# Reshaping a minibinder against a bacterial mRNA interferase

The starting design is a 69-residue minibinder that lays two helices and an opening loop against its target, a bacterial mRNA interferase.

Target sequence: MPKATRGEIWAVEFDPAVGAEIRKVRPAVVMNARNVGRLPLCIVVPLTDWKPIFADCIWFTEIAPTLENGLTKLSGADAFQVKSFSENRLKQRLGRLADAEVTSIAAAIALCVGHR

Starting design: GSLFDNPDAPLTPEQREFYRAEAPRFAKQREPAERVFREYLEEGEIDSAIAQAEGFAALSRKFAKAMES

In silico complex, binder last:
């Protein structure tokens, strides 16, 4: 079974930026986690601190912190930064989003690829 | 890697209809996209800024394809 399931928020280790010396661990939403062949892969959407301008952008989803999702501040799910990588990058489960939030993020990803 | 479709691929009829329906919402997106790009750059979030530029360009091409005869 996959380590994470759709709708969970995990602390995820991303590759450092060019010239950076410190790996970045950032929260991200798991949108799909399944084996592709023998590789345990997942699709995630990173969360960033919410900025008012994101409300005008159709590829962002606003995520309020809740007890269930484990976030501590208002966040934005940025569908333009959707990534696929190994489950080994998922370091710690923080919580789970409400189904409506997952649906909204999925709709933003659908915009980017032109599907449901 | 990028999860976006191959930019040279033609749109399916379903994709074309989808993007035509979304076009009024997209028409307002240039200014906000530019602001998000600039704000990421000002914060030193270079990878995020690049993702904005690339994502907006890719999305713009899909809308342009949907409007072709």
């Amino acid at each position: 079974m996959p380590k994470a399931t759709r709708g969970e928020i995990w602390a995820v280790e991303f590759d450092p930026a060019v010239g950076a010396e410190i790996r970045k661990v950032r929260p991200a939403v798991v949108m799909n986690a399944r084996n592709v062949g023998r590789l345990p892969l997942c699709i995630v959407v990173p969360l960033t601190d919410w900025k008012p301008i994101f409300a005008d952008c159709i590829w962002f989803t606003e995520i309020a912190p809740t007890l269930e999702n484990g976030l501590t501040k208002l966040s934005g799910a940025d569908a333009f930064q959707v990534k696929s990588f190994s489950e080994n990058r998922l370091k710690q489960r923080l919580g789970r989003l409400a189904d409506a939030e997952v649906t909204s993020i999925a709709a933003a990803i659908a915009l980017c690829v032109g599907h449901r | 890697g990028s999860l976006f479709d191959n930019p040279d691929a033609p749109l399916t009829p379903e994709q074309r209809e989808f993007y035509r329906a979304e076009a009024p919402r997209f028409a307002k997106q240039r200014e906000p996209a530019e602001r998000v790009f600039r704000e990421y750059l000002e914060e030193g979030e270079i990878d995020s800024a690049i993702a904005q530029a690339e994502g907006f360009a890719a999305l713009s091409r899909k809308f342009a394809k949907a409007m072709e005869s």

The binder's first helix runs from the target's C-terminal region, around Leu111 and Gly114, past Trp59 to Lys51. Its second helix returns across target Gln81, Asp78 and Phe80. All structures here are computed, and every effect on binding reflects a prediction model's assessment of the interface, with nothing measured. Each mutant is built from, and compared with, the best design so far, called the incumbent.

## Gln15→Val and Gln29→Tyr

In the first helix, Gln15 hydrogen-bonds to the backbone of target Val113, while Gln29 bonds to that of target Asp56 and Ile58. What happens with valine and tyrosine in their places?

The mutant is far less likely to bind, by the model, which cannot place it reliably. Lost backbone hydrogen bonds may be responsible, but the substitutions cannot be judged separately.

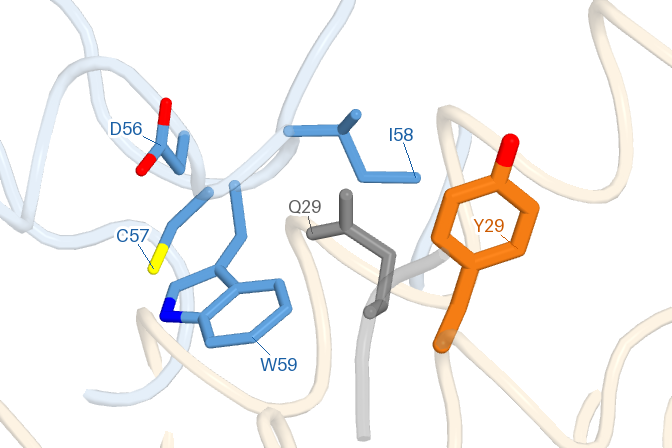
Gln29→Tyr is overlaid on the earlier pose near target Asp56, Ile58 and Trp59, with the old side chain gray, the new one orange and target residues blue. These views use one predicted model apiece and draw its polar contacts as dashes; only those that persist from model to model count as bonds in the text.

## Tyr40→Leu

Tyr40, late in the first helix, rests on target Phe54 and hydrogen-bonds to target Asp78. How does a smaller, nonpolar leucine fare?

It is predicted to be beneficial, and the mutant becomes the incumbent. Leu40 lies against target Lys51, while binder Phe18, Glu22 and Phe56 gain contacts with target Ala110, Leu111 and Phe80, respectively. Removing the bulky ring may let both helices settle more closely, outweighing the lost hydrogen bond.

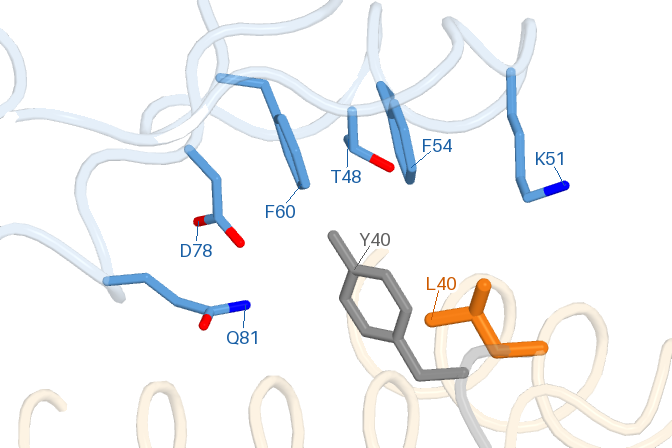
Tyr40→Leu is shown with target Lys51, Phe54 and Asp78.

## Gly55→Tyr

Gly55, in the second helix, only grazes target Phe80. What does adding an aromatic side chain do?

This substitution is expected to reduce affinity sharply, and no dependable binding arrangement emerges. Glycine probably lets the helix pass close to the target, leaving too little room for a ring.

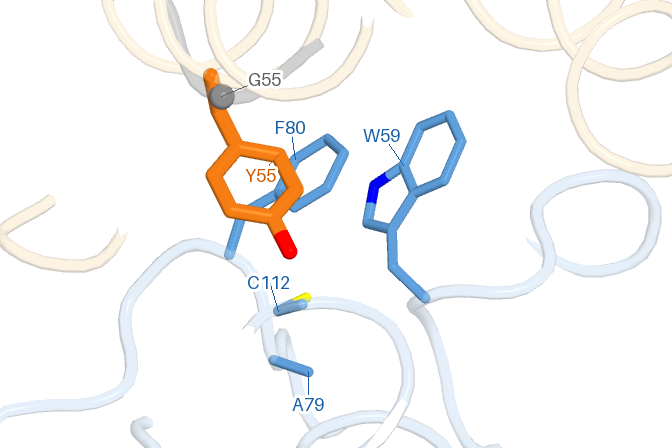
Gly55→Tyr is overlaid on the earlier pose beside target Trp59, Phe80 and Cys112.

## Gln29→His

Besides bonding to the target backbone, Gln29 leans on target Ile58 and Trp59. Can histidine, also a hydrogen-bonding residue, stand in?

By the score, the mutant is far inferior, and its position on the target is uncertain. This lone substitution shows that position 29 is sensitive. Glutamine's amide can donate and accept hydrogen bonds at a reach and angle that a rigid ring probably cannot match.

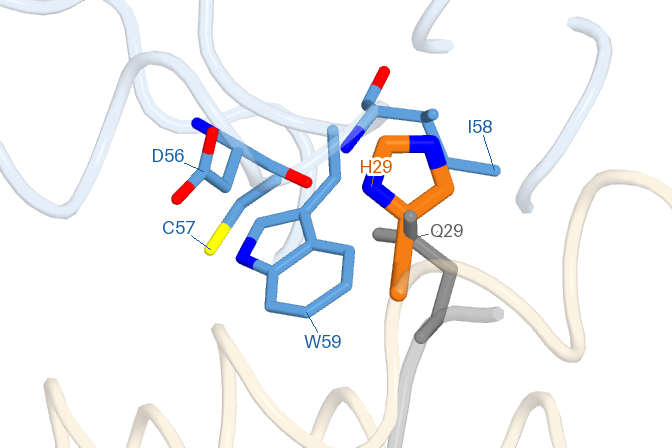
Gln29→His is superimposed on the earlier pose with target Asp56, Ile58 and Trp59.

## Phe4→Tyr and Arg25→Asp

Phe4, in the opening loop, touches target Phe80, and Arg25, in the first helix, lies along target Ile58. What follows from adding a hydroxyl to one and reversing the other's charge?

The pair is predicted to be strongly deleterious, leaving no trustworthy pose. Aspartate may be too short and polar to cover target Ile58, or the hydroxyl may suit its greasy surroundings poorly.

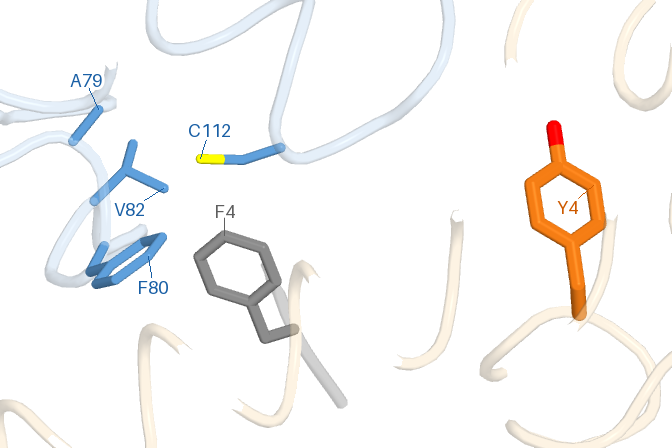
Phe4→Tyr is overlaid on the earlier pose near target Phe80, Val82 and Cys112.

## Phe4→Tyr and Gln15→Phe

Phe4 contacts target Phe80, while Gln15 meets target Val113 and Gly114. How does the same tyrosine do alongside a phenylalanine at position 15?

The model rates this mutant less likely to bind. Tyr4 has no consistent partner, and Phe15 touches target Gly114 and His115 without glutamine's hydrogen bond. Binder Tyr19 and Lys62 also lose their bonds to the backbone of target Cys112. These losses seem to outweigh gains such as a salt bridge from binder Asp47 to target Arg23.

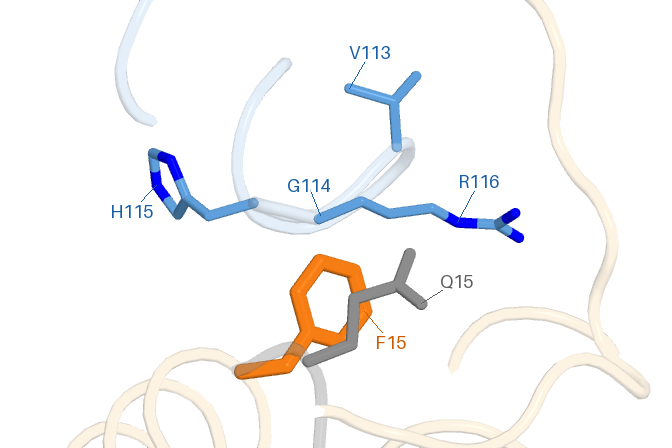
Gln15→Phe appears beside target Val113, Gly114 and His115.

## Asp47→Glu and Gln52→Asn

In the second helix, Asp47 touches target Ala17, while Gln52 hydrogen-bonds to target Trp59 and Asp78 and contacts Phe60. What if the first grows by a carbon and the second shrinks by one?

Together they are expected to enhance affinity, and both are carried forward. Glu47 keeps the alanine contact, Asn52 keeps the hydrogen bonds, and binder Ser48 gains a bond to target Gln81, though some contacts elsewhere lapse. The shorter amide may draw the helix closer, but neither substitution is tested alone.

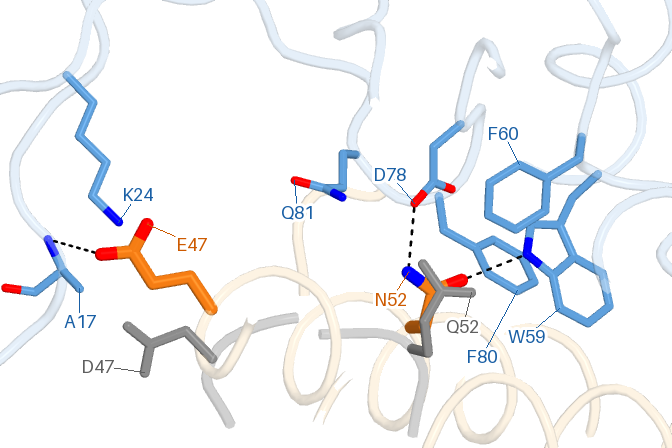
Gln52→Asn and Asp47→Glu are shown with target Ala17, Lys24, Trp59 and Asp78.

## Gln15→Glu and Asn52→His

Gln15 bonds to the backbone of target Val113, and Asn52 to target Trp59 and Asp78. Can an acid and a ring replace these amides?

The result is far inferior by the score. His52 keeps the bond to target Asp78 and nestles among nearby aromatic rings, but loses the bond to Trp59. Glu15 scarcely reaches the target's tail, where binder Phe18 also loses contacts. Charged glutamate cannot donate a hydrogen bond, which may loosen this end, although histidine could share the blame.

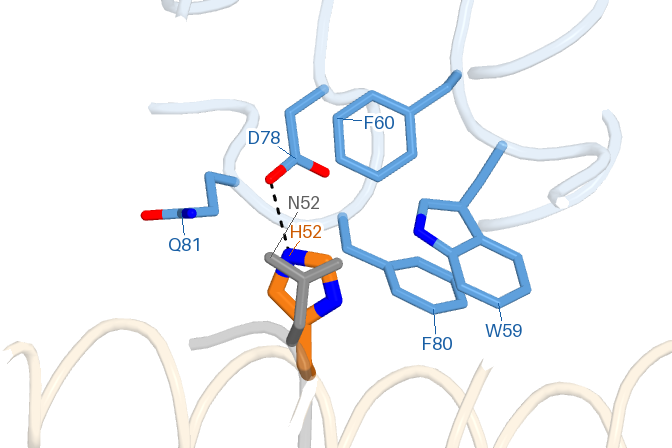
Asn52→His appears among target Trp59, Phe60, Asp78 and Phe80.

## Glu22→Ile and Gln29→Ile

Glu22, in the first helix, rests against target Leu111, and Gln29 bonds to the backbone around target Ile58. Does isoleucine suit these positions beside hydrophobic residues?

Binding becomes much less likely, by the model, with no well-defined pose. Isoleucine's side chain cannot reproduce the hydrogen bonds of Gln29, a plausible cause, while the effect of Ile22 remains unresolved.

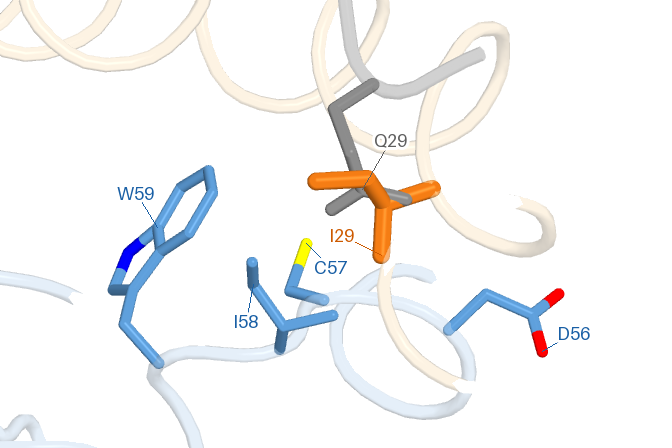
Gln29→Ile is shown near target Asp56, Ile58 and Trp59.

## Lys62→Gly

Lys62 reaches from the second helix to hydrogen-bond with the backbone of target Cys112. What comes of removing its side chain?

A large reduction in affinity is expected. Gly62 makes no lasting contact, and binder Gln15, Phe18 and Tyr19 each lose an interaction with the target's C-terminal region. Lysine may help pin that region in place, and glycine may also destabilize the binder's helix.

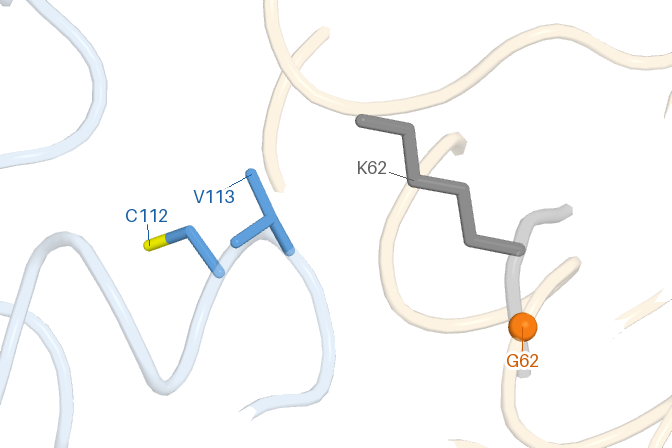
Lys62→Gly appears next to target Cys112 and Val113.

## Glu47→Asp and Lys62→Arg

Glu47 touches target Ala17, and Lys62 bonds to target Cys112. How do substitutions that preserve each charge behave?

They are predicted to be neutral, so the incumbent stays. Both interactions survive, although binder Glu22 loses touch with target Leu111. Set beside the glycine result, this suggests that position 62 needs a long hydrogen-bond donor, which either basic residue supplies.

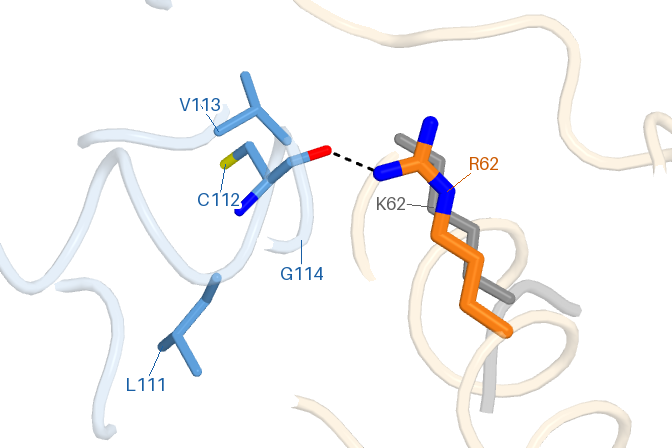
Lys62→Arg is shown with target Leu111, Cys112 and Val113.

## Glu39→Tyr and Ala51→Thr

Glu39, in the first helix, lies on target Ile53, and Ala51, in the second, sits against target Gln81. What does extra bulk at both sites bring?

The score marks this mutant as far inferior, and the model finds no convincing placement. Branched threonine may crowd a snug site, or tyrosine may disturb the surface near target Lys51, but no new contacts are available to decide.

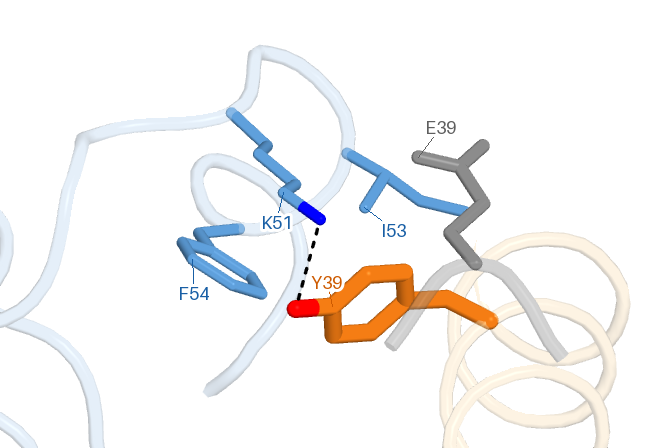
Glu39→Tyr appears beside target Lys51, Ile53 and Phe54.

## Ser48→Glu and Lys65→Gln

In the second helix, Ser48 hydrogen-bonds to target Gln81, whereas Lys65 has no regular target partner. What happens when the binder becomes more negative at both?

Predicted affinity is about unchanged, and neither substitution is kept. Glu48 forms a salt bridge with target Arg26 and bonds to target Thr48, while Gln65 stays unengaged. Losing the Gln81 bond, along with binder Lys62's bond to target Cys112, may cancel the gains.

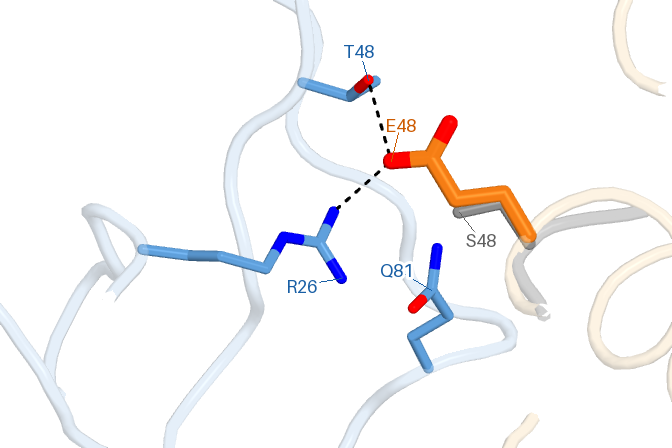
Ser48→Glu is shown with target Arg26, Thr48 and Gln81.

## Val36→Leu

Val36, in the first helix, fits against target Ile53 and Phe54. How does a larger hydrophobic residue compare?

By the model, it is about equally likely to bind, and valine stays. Leu36 additionally reaches target Cys57, Trp59 and Phe60, and binder Arg35 pairs with target Asp56, but binder Ala33 loses contact with Trp59. The extra bulk may redistribute packing without improving it.

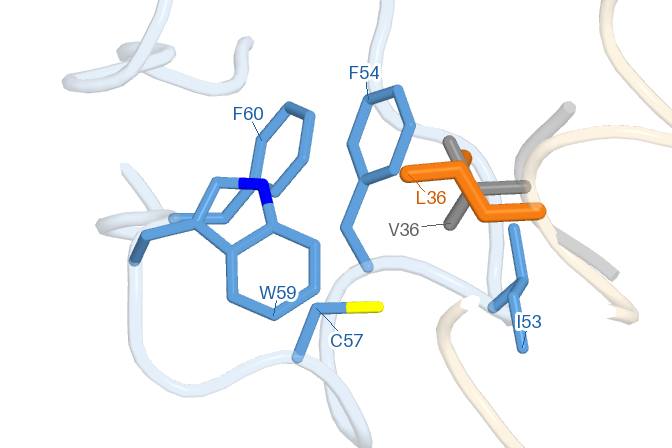
Val36→Leu appears among target Ile53, Phe54, Trp59 and Phe60.

## Gln29→Lys and Phe56→Met

The backbone-bonding Gln29 and the second helix's Phe56 both press on target Trp59. Can flexible lysine and methionine do their jobs?

The prediction is strongly deleterious, with no reliable pose. Lysine donates hydrogen bonds but cannot accept them, so a need for glutamine's amide would fit every substitution tried at position 29. Losing the Phe56 ring may contribute too.

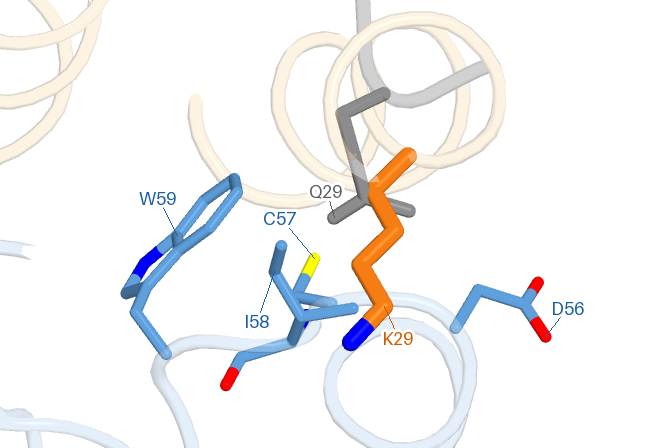
Gln29→Lys is overlaid on the earlier pose beside target Asp56, Ile58 and Trp59.

## Glu43→Asp and Ser48→Asp

Glu43, at the end of the first helix, forms a salt bridge with target Lys51, and Ser48 bonds to target Gln81. What does aspartate at both positions do?

This mutant is superior by the score and becomes the incumbent. Asp43 keeps its salt bridge, while Asp48 pairs with target Arg26 and, unlike glutamate, retains the Gln81 bond. Binder Tyr19 also regains its bond to target Cys112, and binder Glu39 touches target Lys51. Adding a charge pair without sacrificing a hydrogen bond may explain the gain, though Asp43 could contribute.

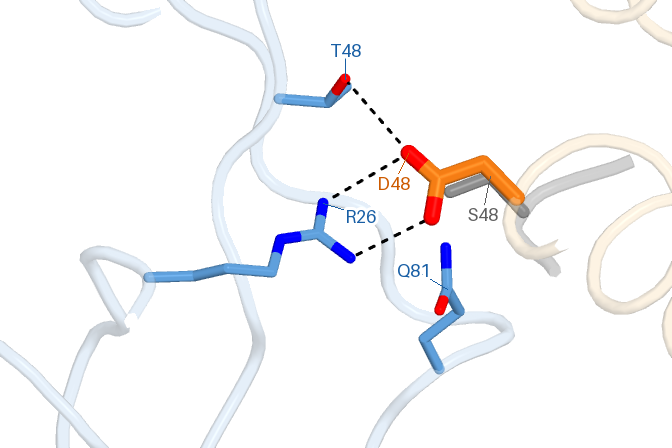
Ser48→Asp is shown with target Arg26, Thr48 and Gln81.

## Leu3→Ile and Glu39→Asp

Leu3, in the opening loop, contacts target Val82, and Glu39 lies across target Lys51 and Ile53. Do close chemical relatives make a difference?

The pair is predicted to be neutral and is not adopted. Ile3 merely brushes target Ile43 and Ser84, and Asp39 hardly reaches the old partners, suggesting that the original contacts contribute little.

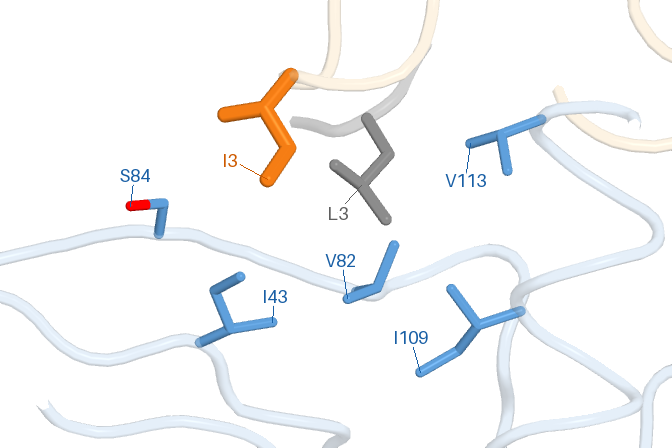
Leu3→Ile appears near target Ile43, Val82 and Ser84.

## Glu22→Tyr and Glu47→Asp

Glu22 touches target Leu111, while Glu47 contacts target Ala17 and, in this incumbent, forms a salt bridge with target Lys24. How do a ring and a shorter acid fare?

They are expected to reduce affinity. Tyr22 reaches both Leu111 and Ile58 of the target, but binder Arg25 loses its Ile58 contact, and Asp47 lacks the salt bridge. Either loss could matter. The earlier neutral mutant containing Asp47 had no such bridge to lose.

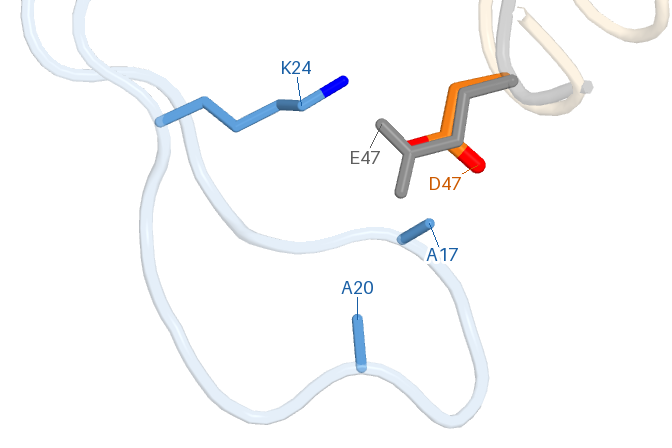
Glu47→Asp is shown with target Ala17, Ala20 and Lys24.

## The resulting design

The best design carries Tyr40→Leu, Glu43→Asp, Asp47→Glu, Ser48→Asp and Gln52→Asn. By the model, it is far more likely to bind than the starting design, and its interface is predicted with confidence.

Final sequence: GSLFDNPDAPLTPEQREFYRAEAPRFAKQREPAERVFRELLEDGEIEDAIANAEGFAALSRKFAKAMES

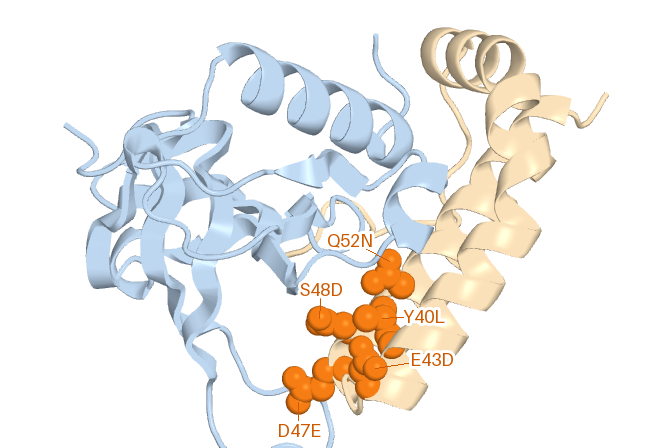
The whole final complex shows the target in pale blue and the binder in pale orange, with side chains that differ from the start as orange spheres.

## What this target wants from a binder

The predictions favor side chains that hydrogen-bond to the target's exposed backbone. The clearest case is binder Gln29, facing target Asp56 and Ile58. Along the target's C-terminal stretch, binder Gln15, Tyr19 and a lysine or arginine at position 62 play a similar part.

Around these bonds, the favored design supplies nonpolar packing: binder Phe18 and Leu59 on target Leu111, binder Phe56 on target Trp59, valine or leucine at position 36, and leucine in preference to tyrosine at 40. Binder Asn52 provides a compact amide for target Trp59 and Asp78. Binder Asp43, Glu47 and Asp48 meet the positive charges of target Lys51, Lys24 and Arg26, respectively, although these acids and Asn52 arrive in paired substitutions and their individual worth is uncertain.

The predictions argue against replacing Gln29, putting a large ring at Gly55 or stripping the side chain from Lys62. Less directly, they discourage changing Gln15, or enlarging positions 39 and 51 together. Extra contacts alone do not ensure a predicted gain, especially when they cost existing hydrogen bonds.